Minibinder variants against a polymerase beta nucleotidyltransferase domain-containing protein

Target sequence: MEEVLKDVVDRIVKTVNPDKIILFGSRSKGKAGFNSDYDLLVLKSGINNRRALAQQLYKNLVDVPAAVDILVDTPEKIERYQTSQGLVYAEAAKGLVVYER

Starting binder sequence: MSELERFLAEALGISAEDAETVKFVIFKAAIAAQRKPSGPVEVEVTLSDGSRLLITGDTDKDKDLGAYRIERRPPRLN

The two are predicted to dock like this:
């Protein structure tokens, strides 16, 4: 695991104690301009405000020397949307699991 | 081709290349929506044939990006 990615994962785990973190998006496509960002799906049960949690994560990642984008949700919604109605979350969930509690 | 890309291509009647573009726009819209303090995200993408898609998503409270709305619009005149 890349040192920057490991640092980001460690910070997220310490901040919110998630159930799972999945790397998705542009990093799966090689050298295209999308490779400048780490797109991370952070899954945690019991979230009552996804925007607030995302903001908290961004605050704790401010000094990381990479562009990091965070999408926050619950495992229940991901499982619920693995059908045709929620294919966007199902696509993100097929990414590389980089942390699991 | 991903399952989402295939679904988008079939549902919207667009090319595989356009479907990949739409997929990334939807992901970017989802990320941007969670960074805002409130309110929906609205993004427009221009397809290879010049037609446009207006993608609207809202992540307030329990709403998910999966509850987005896509509206197809004709190419610009001129």
């Amino acid at each position: 695991m890349e040192e920057v990615l490991k640092d980001v994962v460690d910070r997220i785990v310490k901040t919110v104690n998630p159930d799972k973190i999945i790397l998705f998006g542009s990093r799966s496509k090689g050298k295209a301009g999308f490779n400048s960002d780490y797109d991370l799906l952070v899954l945690k049960s019991g979230i009552n405000n996804r925007r607030a949690l995302a903001q908290q994560l961004y605050k704790n990642l401010v000094d990381v020397p990479a562009a990091v984008d965070i999408l926050v949700d619950t495992p229940e919604k991901i499982e619920r949307y693995q059908t045709s109605q929620g294919l966007v979350y199902a696509e993100a969930a097929k990414g590389l699991v980089v942390y699991e509690r | 081709m991903s399952e989402l890309e295939r679904f988008l291509a079939e549902a919207l009647g667009i090319s595989a290349e356009d479907a990949e573009t739409v997929k990334f726009v939807i992901f970017k819209a989802a990320i941007a929506a969670q960074r805002k303090p409130s309110g929906p995200v609205e993004v427009e993408v221009t397809l290879s044939d010049g037609s446009r898609l207006l993608i609207t998503g809202d992540t307030d409270k329990d709403k998910d990006l999966g509850a987005y709305r896509i509206e197809r619009r004709p190419p610009r005149l001129n």

Every structure and effect on binding described here comes from computation, not from experiment.

1. Y68->M in the starting binder is predicted to be neutral. Y68, on the binder's third strand, rests against target V88, whereas methionine only grazes it, which suggests that this contact contributes little. The starting sequence remains the working design, against which the next variant is compared.

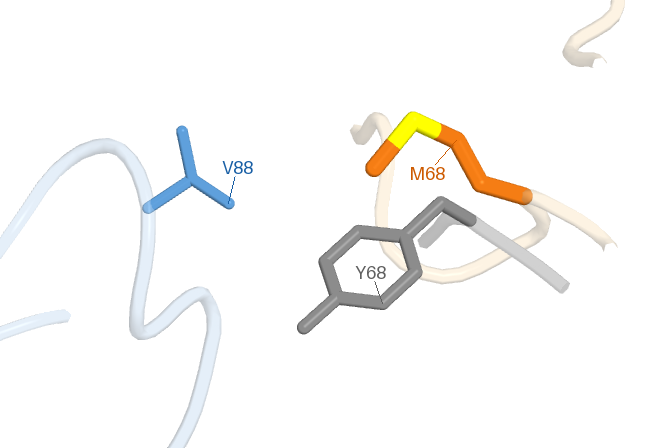
Y68->M beside target V88, with the old side chain in gray, the new one in orange and the target in blue. These views use one predicted model apiece and draw its polar contacts as dashes; the text follows the consensus of the predictions, so the two can differ.

2. Q34->H/P37->D/S38->Y gives a poorer predicted binder and is not kept. In the working design, Q34 on helix 2 lies against target L71 and V72 and hydrogen-bonds to the V72 backbone. In the following loop, the P37 backbone bonds to target R51, which S38 only brushes. The variant has no reliable pose, so the loss cannot be traced to any one contact.

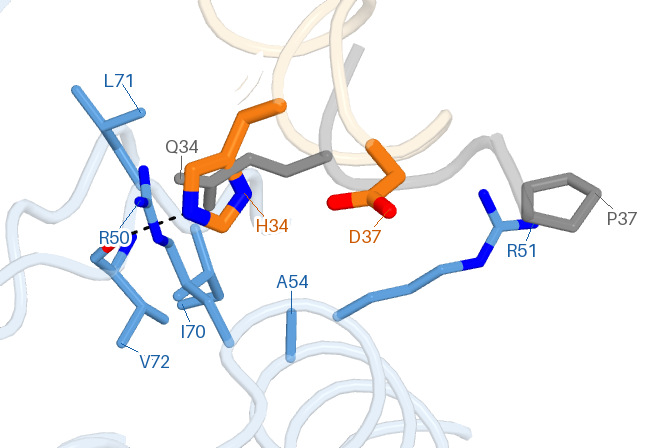
Q34->H and P37->D with target R51, L71 and V72.

3. Q34->P alone is predicted to impair binding, so glutamine stays. The new complex cannot be modelled with confidence. Proline cannot reproduce the side-chain hydrogen bond to the backbone of target V72 and tends to distort helices, either of which could explain the result.

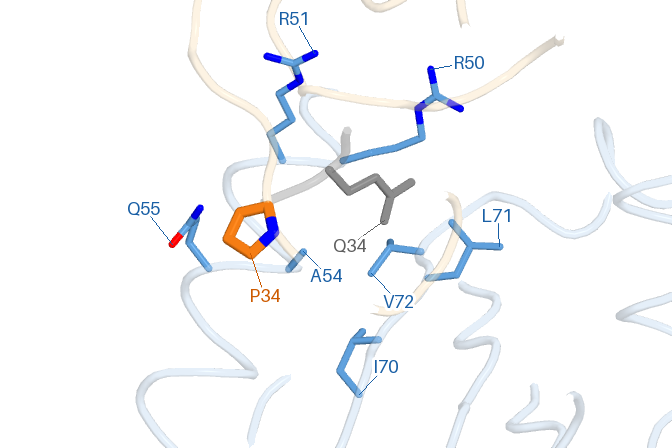
Q34->P, laid onto the earlier design's pose, near target R51, L71 and V72.

4. E5->Q/F7->L/T59->Y is predicted to be deleterious and is dropped. On binder helix 1, E5 has marginal contact with target K29 and F7 lies against target L87, while T59 on strand 2 hydrogen-bonds to target R51. Losing the ring at 7 or adding one at 59 might be responsible, but the variant's pose is too uncertain to tell.

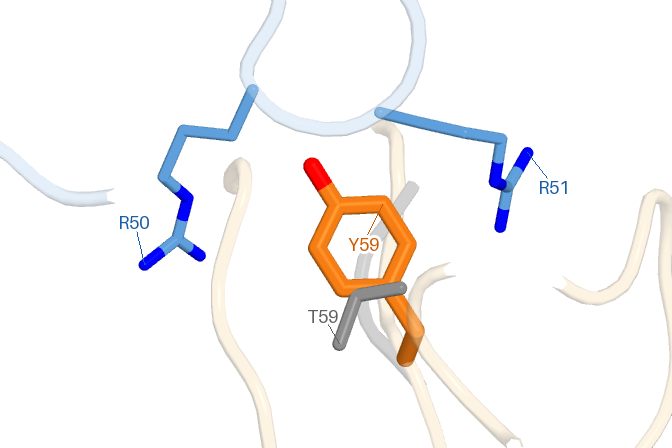
T59->Y next to target R50 and R51.

5. The variant I31->K/T59->I/D64->M is a poorer predicted binder, leaving the working design unchanged. Binder I31 sits against target D69, T59 bonds to target R51, and D64 on strand 3 makes a salt bridge with target K77 and a hydrogen bond with Y81. No dependable pose emerges, but hydrophobic side chains at 59 and 64 would give up polar interactions with a basic part of the target.

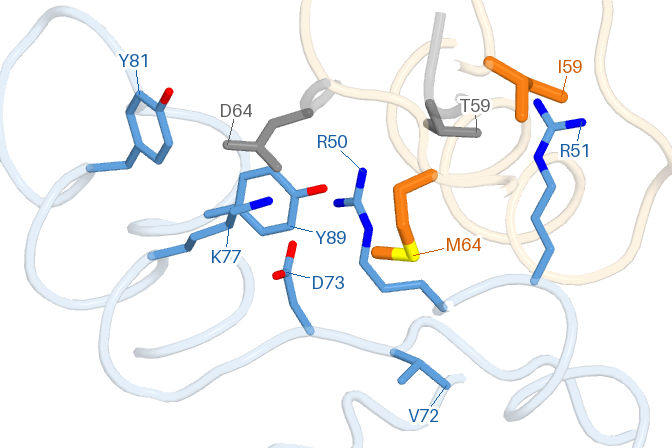
D64->M and T59->I, laid onto the earlier design's pose, with target R50, R51, K77 and Y81.

6. G66->M is predicted to improve binding. Glycine on binder strand 3 scarcely reaches target Q85 and Y89, whereas methionine packs against the Y89 ring. The added hydrophobic contact appears to outweigh two changes elsewhere: binder A33 loses its backbone hydrogen bond to target R51, and binder E5 approaches the like-charged target E91. M66 enters the working design.

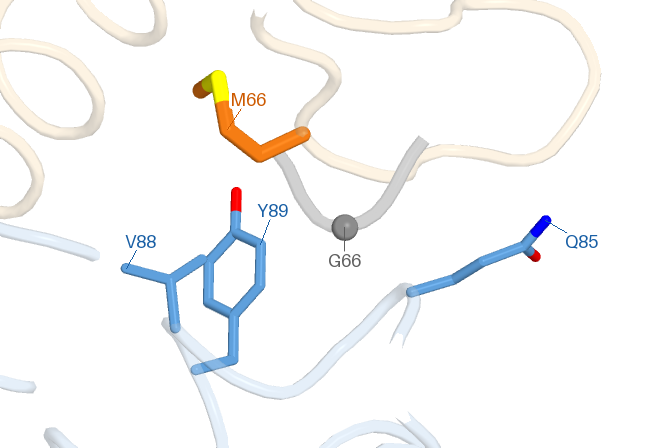
G66->M with target Q85, V88 and Y89.

7. K23->R/F27->L/M66->P yields a better predicted binder, and all three replacements are carried forward. On helix 2, R23 keeps the salt bridge to target E91 without the lysine's closeness to target K29. L27 still touches target F24 and E91 but gives up G25, V88 and A92, while P66 meets target V88 as well as Y89. The pose shifts, moving the binder's own F24 from target G25 and S26 to S28, K31 and F34. Relief of charge repulsion may help, but no single replacement can be credited.

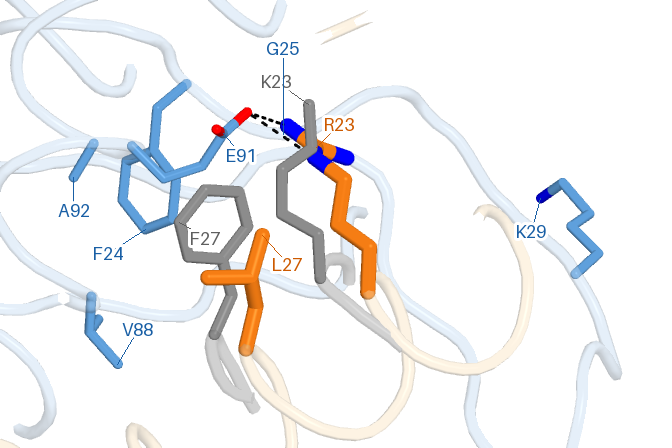
F27->L and K23->R among target F24, K29, V88 and E91.

8. F7->S/Q34->D/P66->E is predicted to be strongly deleterious and is discarded. In the working design, F7 covers target Q85 and G86, Q34 bonds to target R50 and R51 and touches L71, and P66 sits on target V88 and Y89. The variant cannot be placed reliably. Removing a ring and bringing acids up to hydrophobic target residues are both plausible costs.

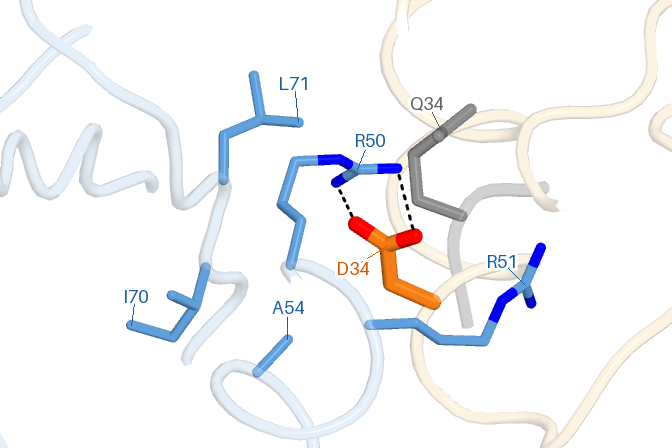
Q34->D near target R50, R51 and L71.

9. F7->Y/K28->Y/Q34->N makes a much poorer predicted binder and is not adopted. Y7 preserves the contacts with target Q85 and G86. On helix 2, Y28 still lies against target F34 but lacks the lysine's hydrogen bond to target S36 and its salt bridges to D39 and D69. The shorter N34 bonds to target R50 and R51 but no longer reaches L71, and binder D64 loses its bridge to target K77. The lost charge pairing at 28 is a likely contributor, though it is not isolated.

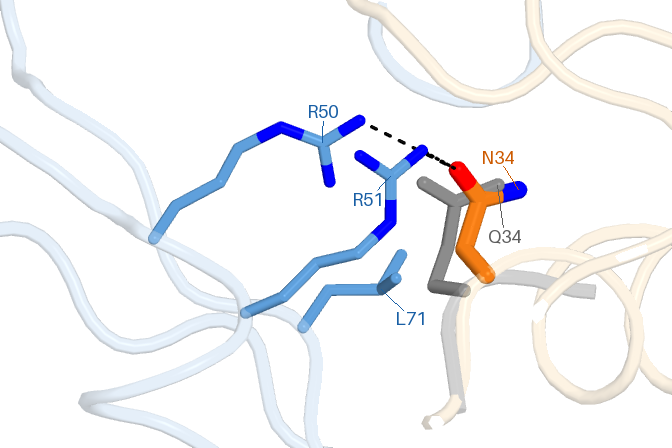
Q34->N with target R50, R51 and L71.

10. I31->W/A33->W/D64->W is predicted to impair binding severely, and the working design stands. Binder I31 fits against target F24, D69 and L71, A33 only skims target R51, and D64 pairs with target R50 and K77. The tryptophans may be too bulky, and W64 cannot form salt bridges, but there is no trustworthy pose in which to check this.

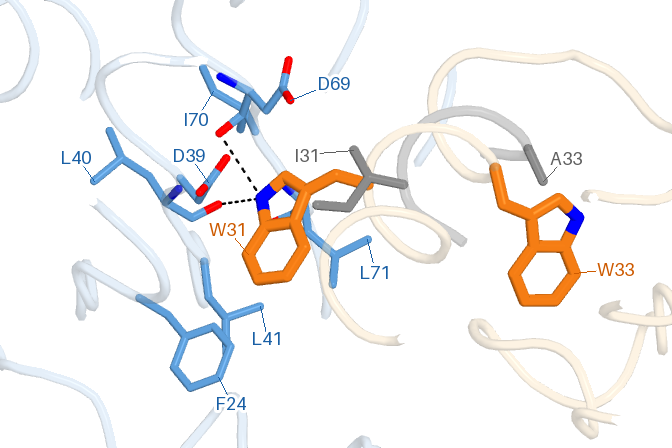
I31->W and A33->W with target F24, D39, D69 and L71.

11. S2->D/E20->D/K28->T is a far poorer predicted binder and is set aside. D2, near the binder's N terminus, brings a negative charge close to target E91. Position 20 on helix 2 makes little contact with either side chain. T28 has no stable contact, whereas lysine reaches target F34, S36, D39 and D69. Together with variant 9, this points to a need for lysine's length and charge, although repulsion at position 2 may add to the loss.

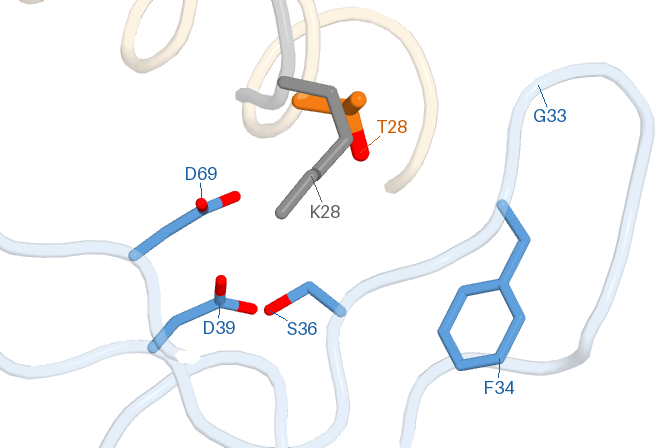
K28->T with target F34, S36, D39 and D69.

12. F7->R/R23->M/P66->L is predicted to be deleterious and is not retained. R7 makes only glancing contact with target T83 and Q85, and M23 touches target E91 without a salt bridge. L66 extends its packing to target R50 and L71 and adds backbone hydrogen bonds with V88 and Y89. Elsewhere, new polar contacts form, but binder F24 leaves target S28, K31 and F34. The losses seem to outweigh the gains, so leucine at 66 need not itself be harmful.

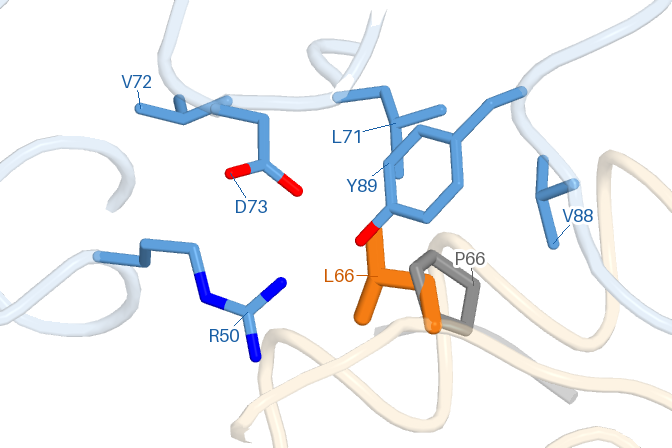
P66->L among target R50, L71, V88 and Y89.

13. On its own, F7->I is predicted to impair binding. Phenylalanine lies over target loop residues Q85 and G86, while isoleucine finds no lasting contact. A flat ring probably reaches this loop better than a short, branched side chain. Gains elsewhere, including a salt bridge from binder R35 to target D69, do not compensate, and F7 stays.

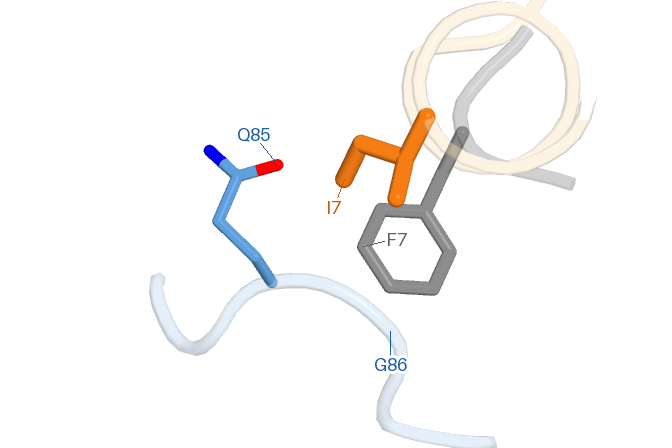
F7->I beside target Q85 and G86.

14. The reversion L27->F gives a poorer predicted binder, so the working design keeps leucine. Phenylalanine retains the contacts with target F24 and E91 and adds G25 and V88, and binder L65 gains contact with target L87. These added contacts do not explain the decline.

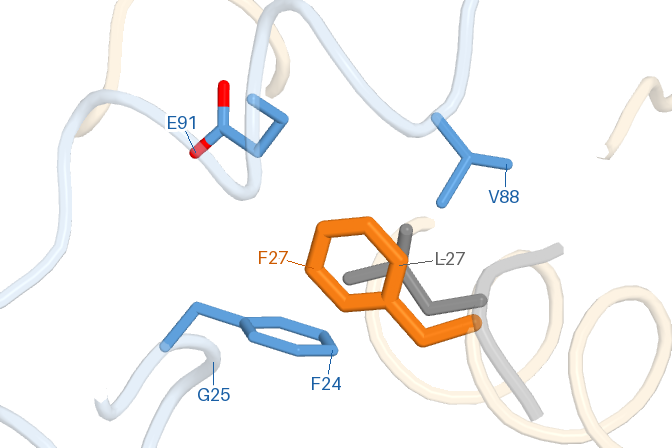
L27->F with target F24, G25, V88 and E91.

15. E20->R/I31->F/R35->L, all on helix 2, is predicted to be highly deleterious and is dropped. In the working design, E20 lightly touches target K31, I31 nestles against target F24, D69 and L71, and R35 lies on target Y58. With no credible pose for the variant, charge repulsion at 20 and crowding at 31 are only possibilities.

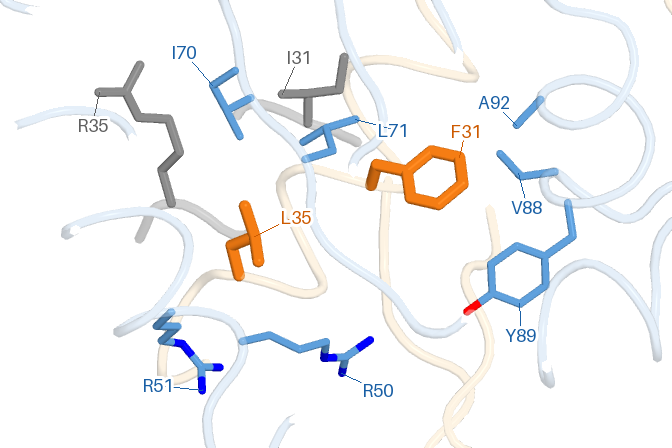
I31->F and R35->L with target R50, R51, L71 and V88.

16. T59->D is predicted to be beneficial and joins the working design. Threonine hydrogen-bonds to target R51, whereas aspartate bonds to it through the backbone and also packs and forms a salt bridge with target R50. An acid plausibly suits these adjacent arginines. Contacts also shift elsewhere: binder I26 and L27 gain target V88 and Y89, respectively, while binder R23 loses its salt bridge to target E91.

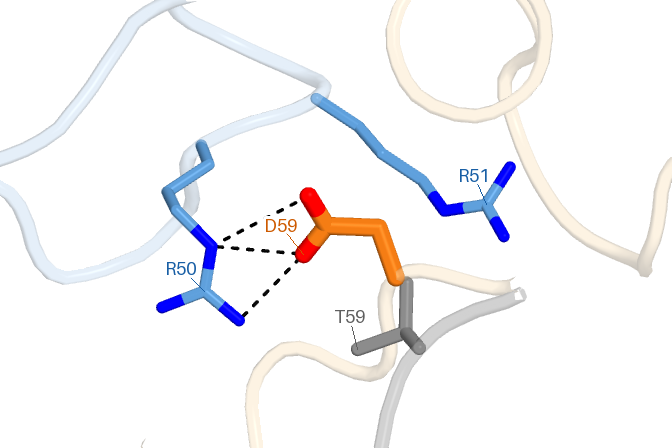
T59->D beside target R50 and R51, with the old binder laid onto the new pose.

17. L27->F/A30->L/P66->M is predicted to improve binding, and the variant becomes the working design. F27 touches target F24, L71, V88, E91 and A92, where leucine reached F24 and Y89. L30, a helical turn further on, packs against target V88, which alanine hardly met. M66 keeps the contact with target Y89, adds a backbone hydrogen bond to it, and extends to L71 and V88. The three side chains appear to fill one hydrophobic patch together. Since L27->F alone is unfavorable in variant 14, its effect may depend on its surroundings, or the other replacements may offset its cost.

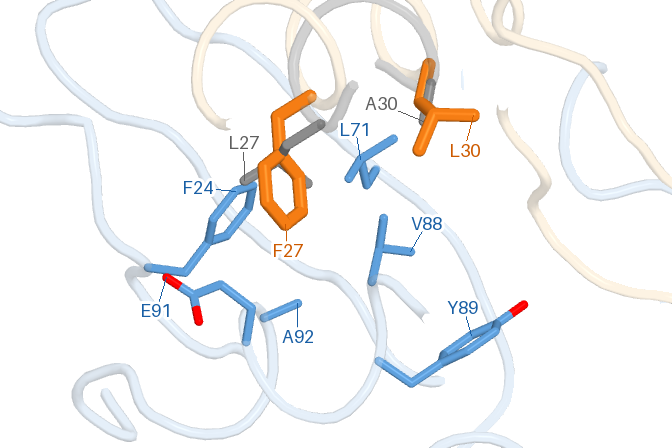
L27->F and A30->L among target F24, L71, V88, Y89, E91 and A92.

18. With F7->L, the design is a poorer predicted binder, and phenylalanine is retained. Leucine touches target S84 instead of Q85 and G86. Nearby, binder L4 trades target G86 for L87 and V88, and binder F27 loses target L71. As with isoleucine, hydrophobicity alone does not seem to substitute for the ring.

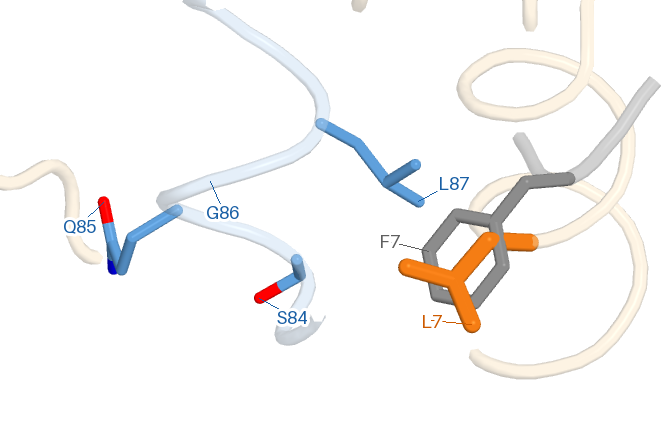
F7->L along target S84, Q85, G86 and L87.

19. L65->D is predicted to impair binding and is not kept. Leucine on strand 3 packs against target K77, Y81 and Y89. Aspartate exchanges these contacts for a salt bridge with target R80, and binder F7 comes away from target Q85 and G86. The new charge pair apparently does not repay the lost packing.

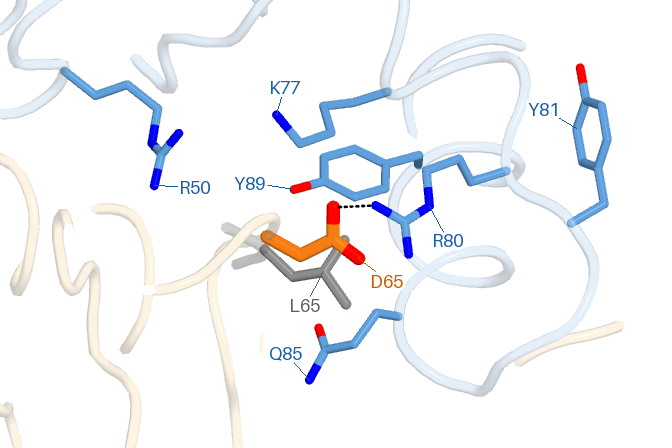
L65->D with target K77, R80, Y81 and Y89.

The best design overall is variant 17, a far better predicted binder than the start. Its net replacements are K23->R/A30->L/T59->D/G66->M, with position 27 back at phenylalanine.

Final binder sequence: MSELERFLAEALGISAEDAETVRFVIFKALIAAQRKPSGPVEVEVTLSDGSRLLITGDDDKDKDLMAYRIERRPPRLN

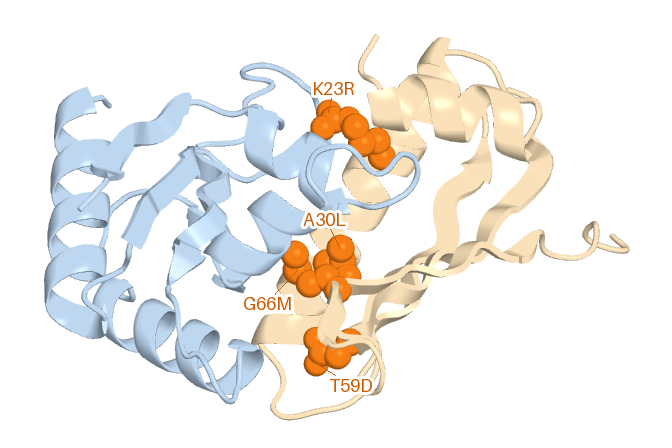
The final complex, with the target in pale blue, the binder in pale orange and side chains that differ from the start as orange spheres.

The predictions favor a binder that covers the hydrophobic patch around target F24, L71, V88 and Y89. Binder F27, L30 and I31 on helix 2 and L65 and M66 on strand 3 supply this cover. Single replacements support methionine over glycine at 66 and leucine over aspartate at 65, while phenylalanine at 27 is favored over leucine only in combination with L30 and M66. At binder position 7, an aromatic ring over target Q85 and G86 is preferred to isoleucine or leucine.

Around this patch, the predictions favor complementary polar groups. Acids at binder 59 and 64 meet target R50, R51 and K77, with the clearest evidence for D59. Binder K28 pairs with target D39 and D69, and binder R23 with target E91, although both positions are varied only in combinations. Glutamine at binder 34 combines packing against target L71 with a hydrogen bond to the V72 backbone, and every variant that replaces it is a poorer predicted binder.

The predictions disfavor proline at binder 34 and an acid at 65. Less certainly, because other replacements accompany them, they also disfavor large aromatics at 31 and removal of the charge at 28 or 64. Additional modelled contacts do not by themselves ensure better predicted binding.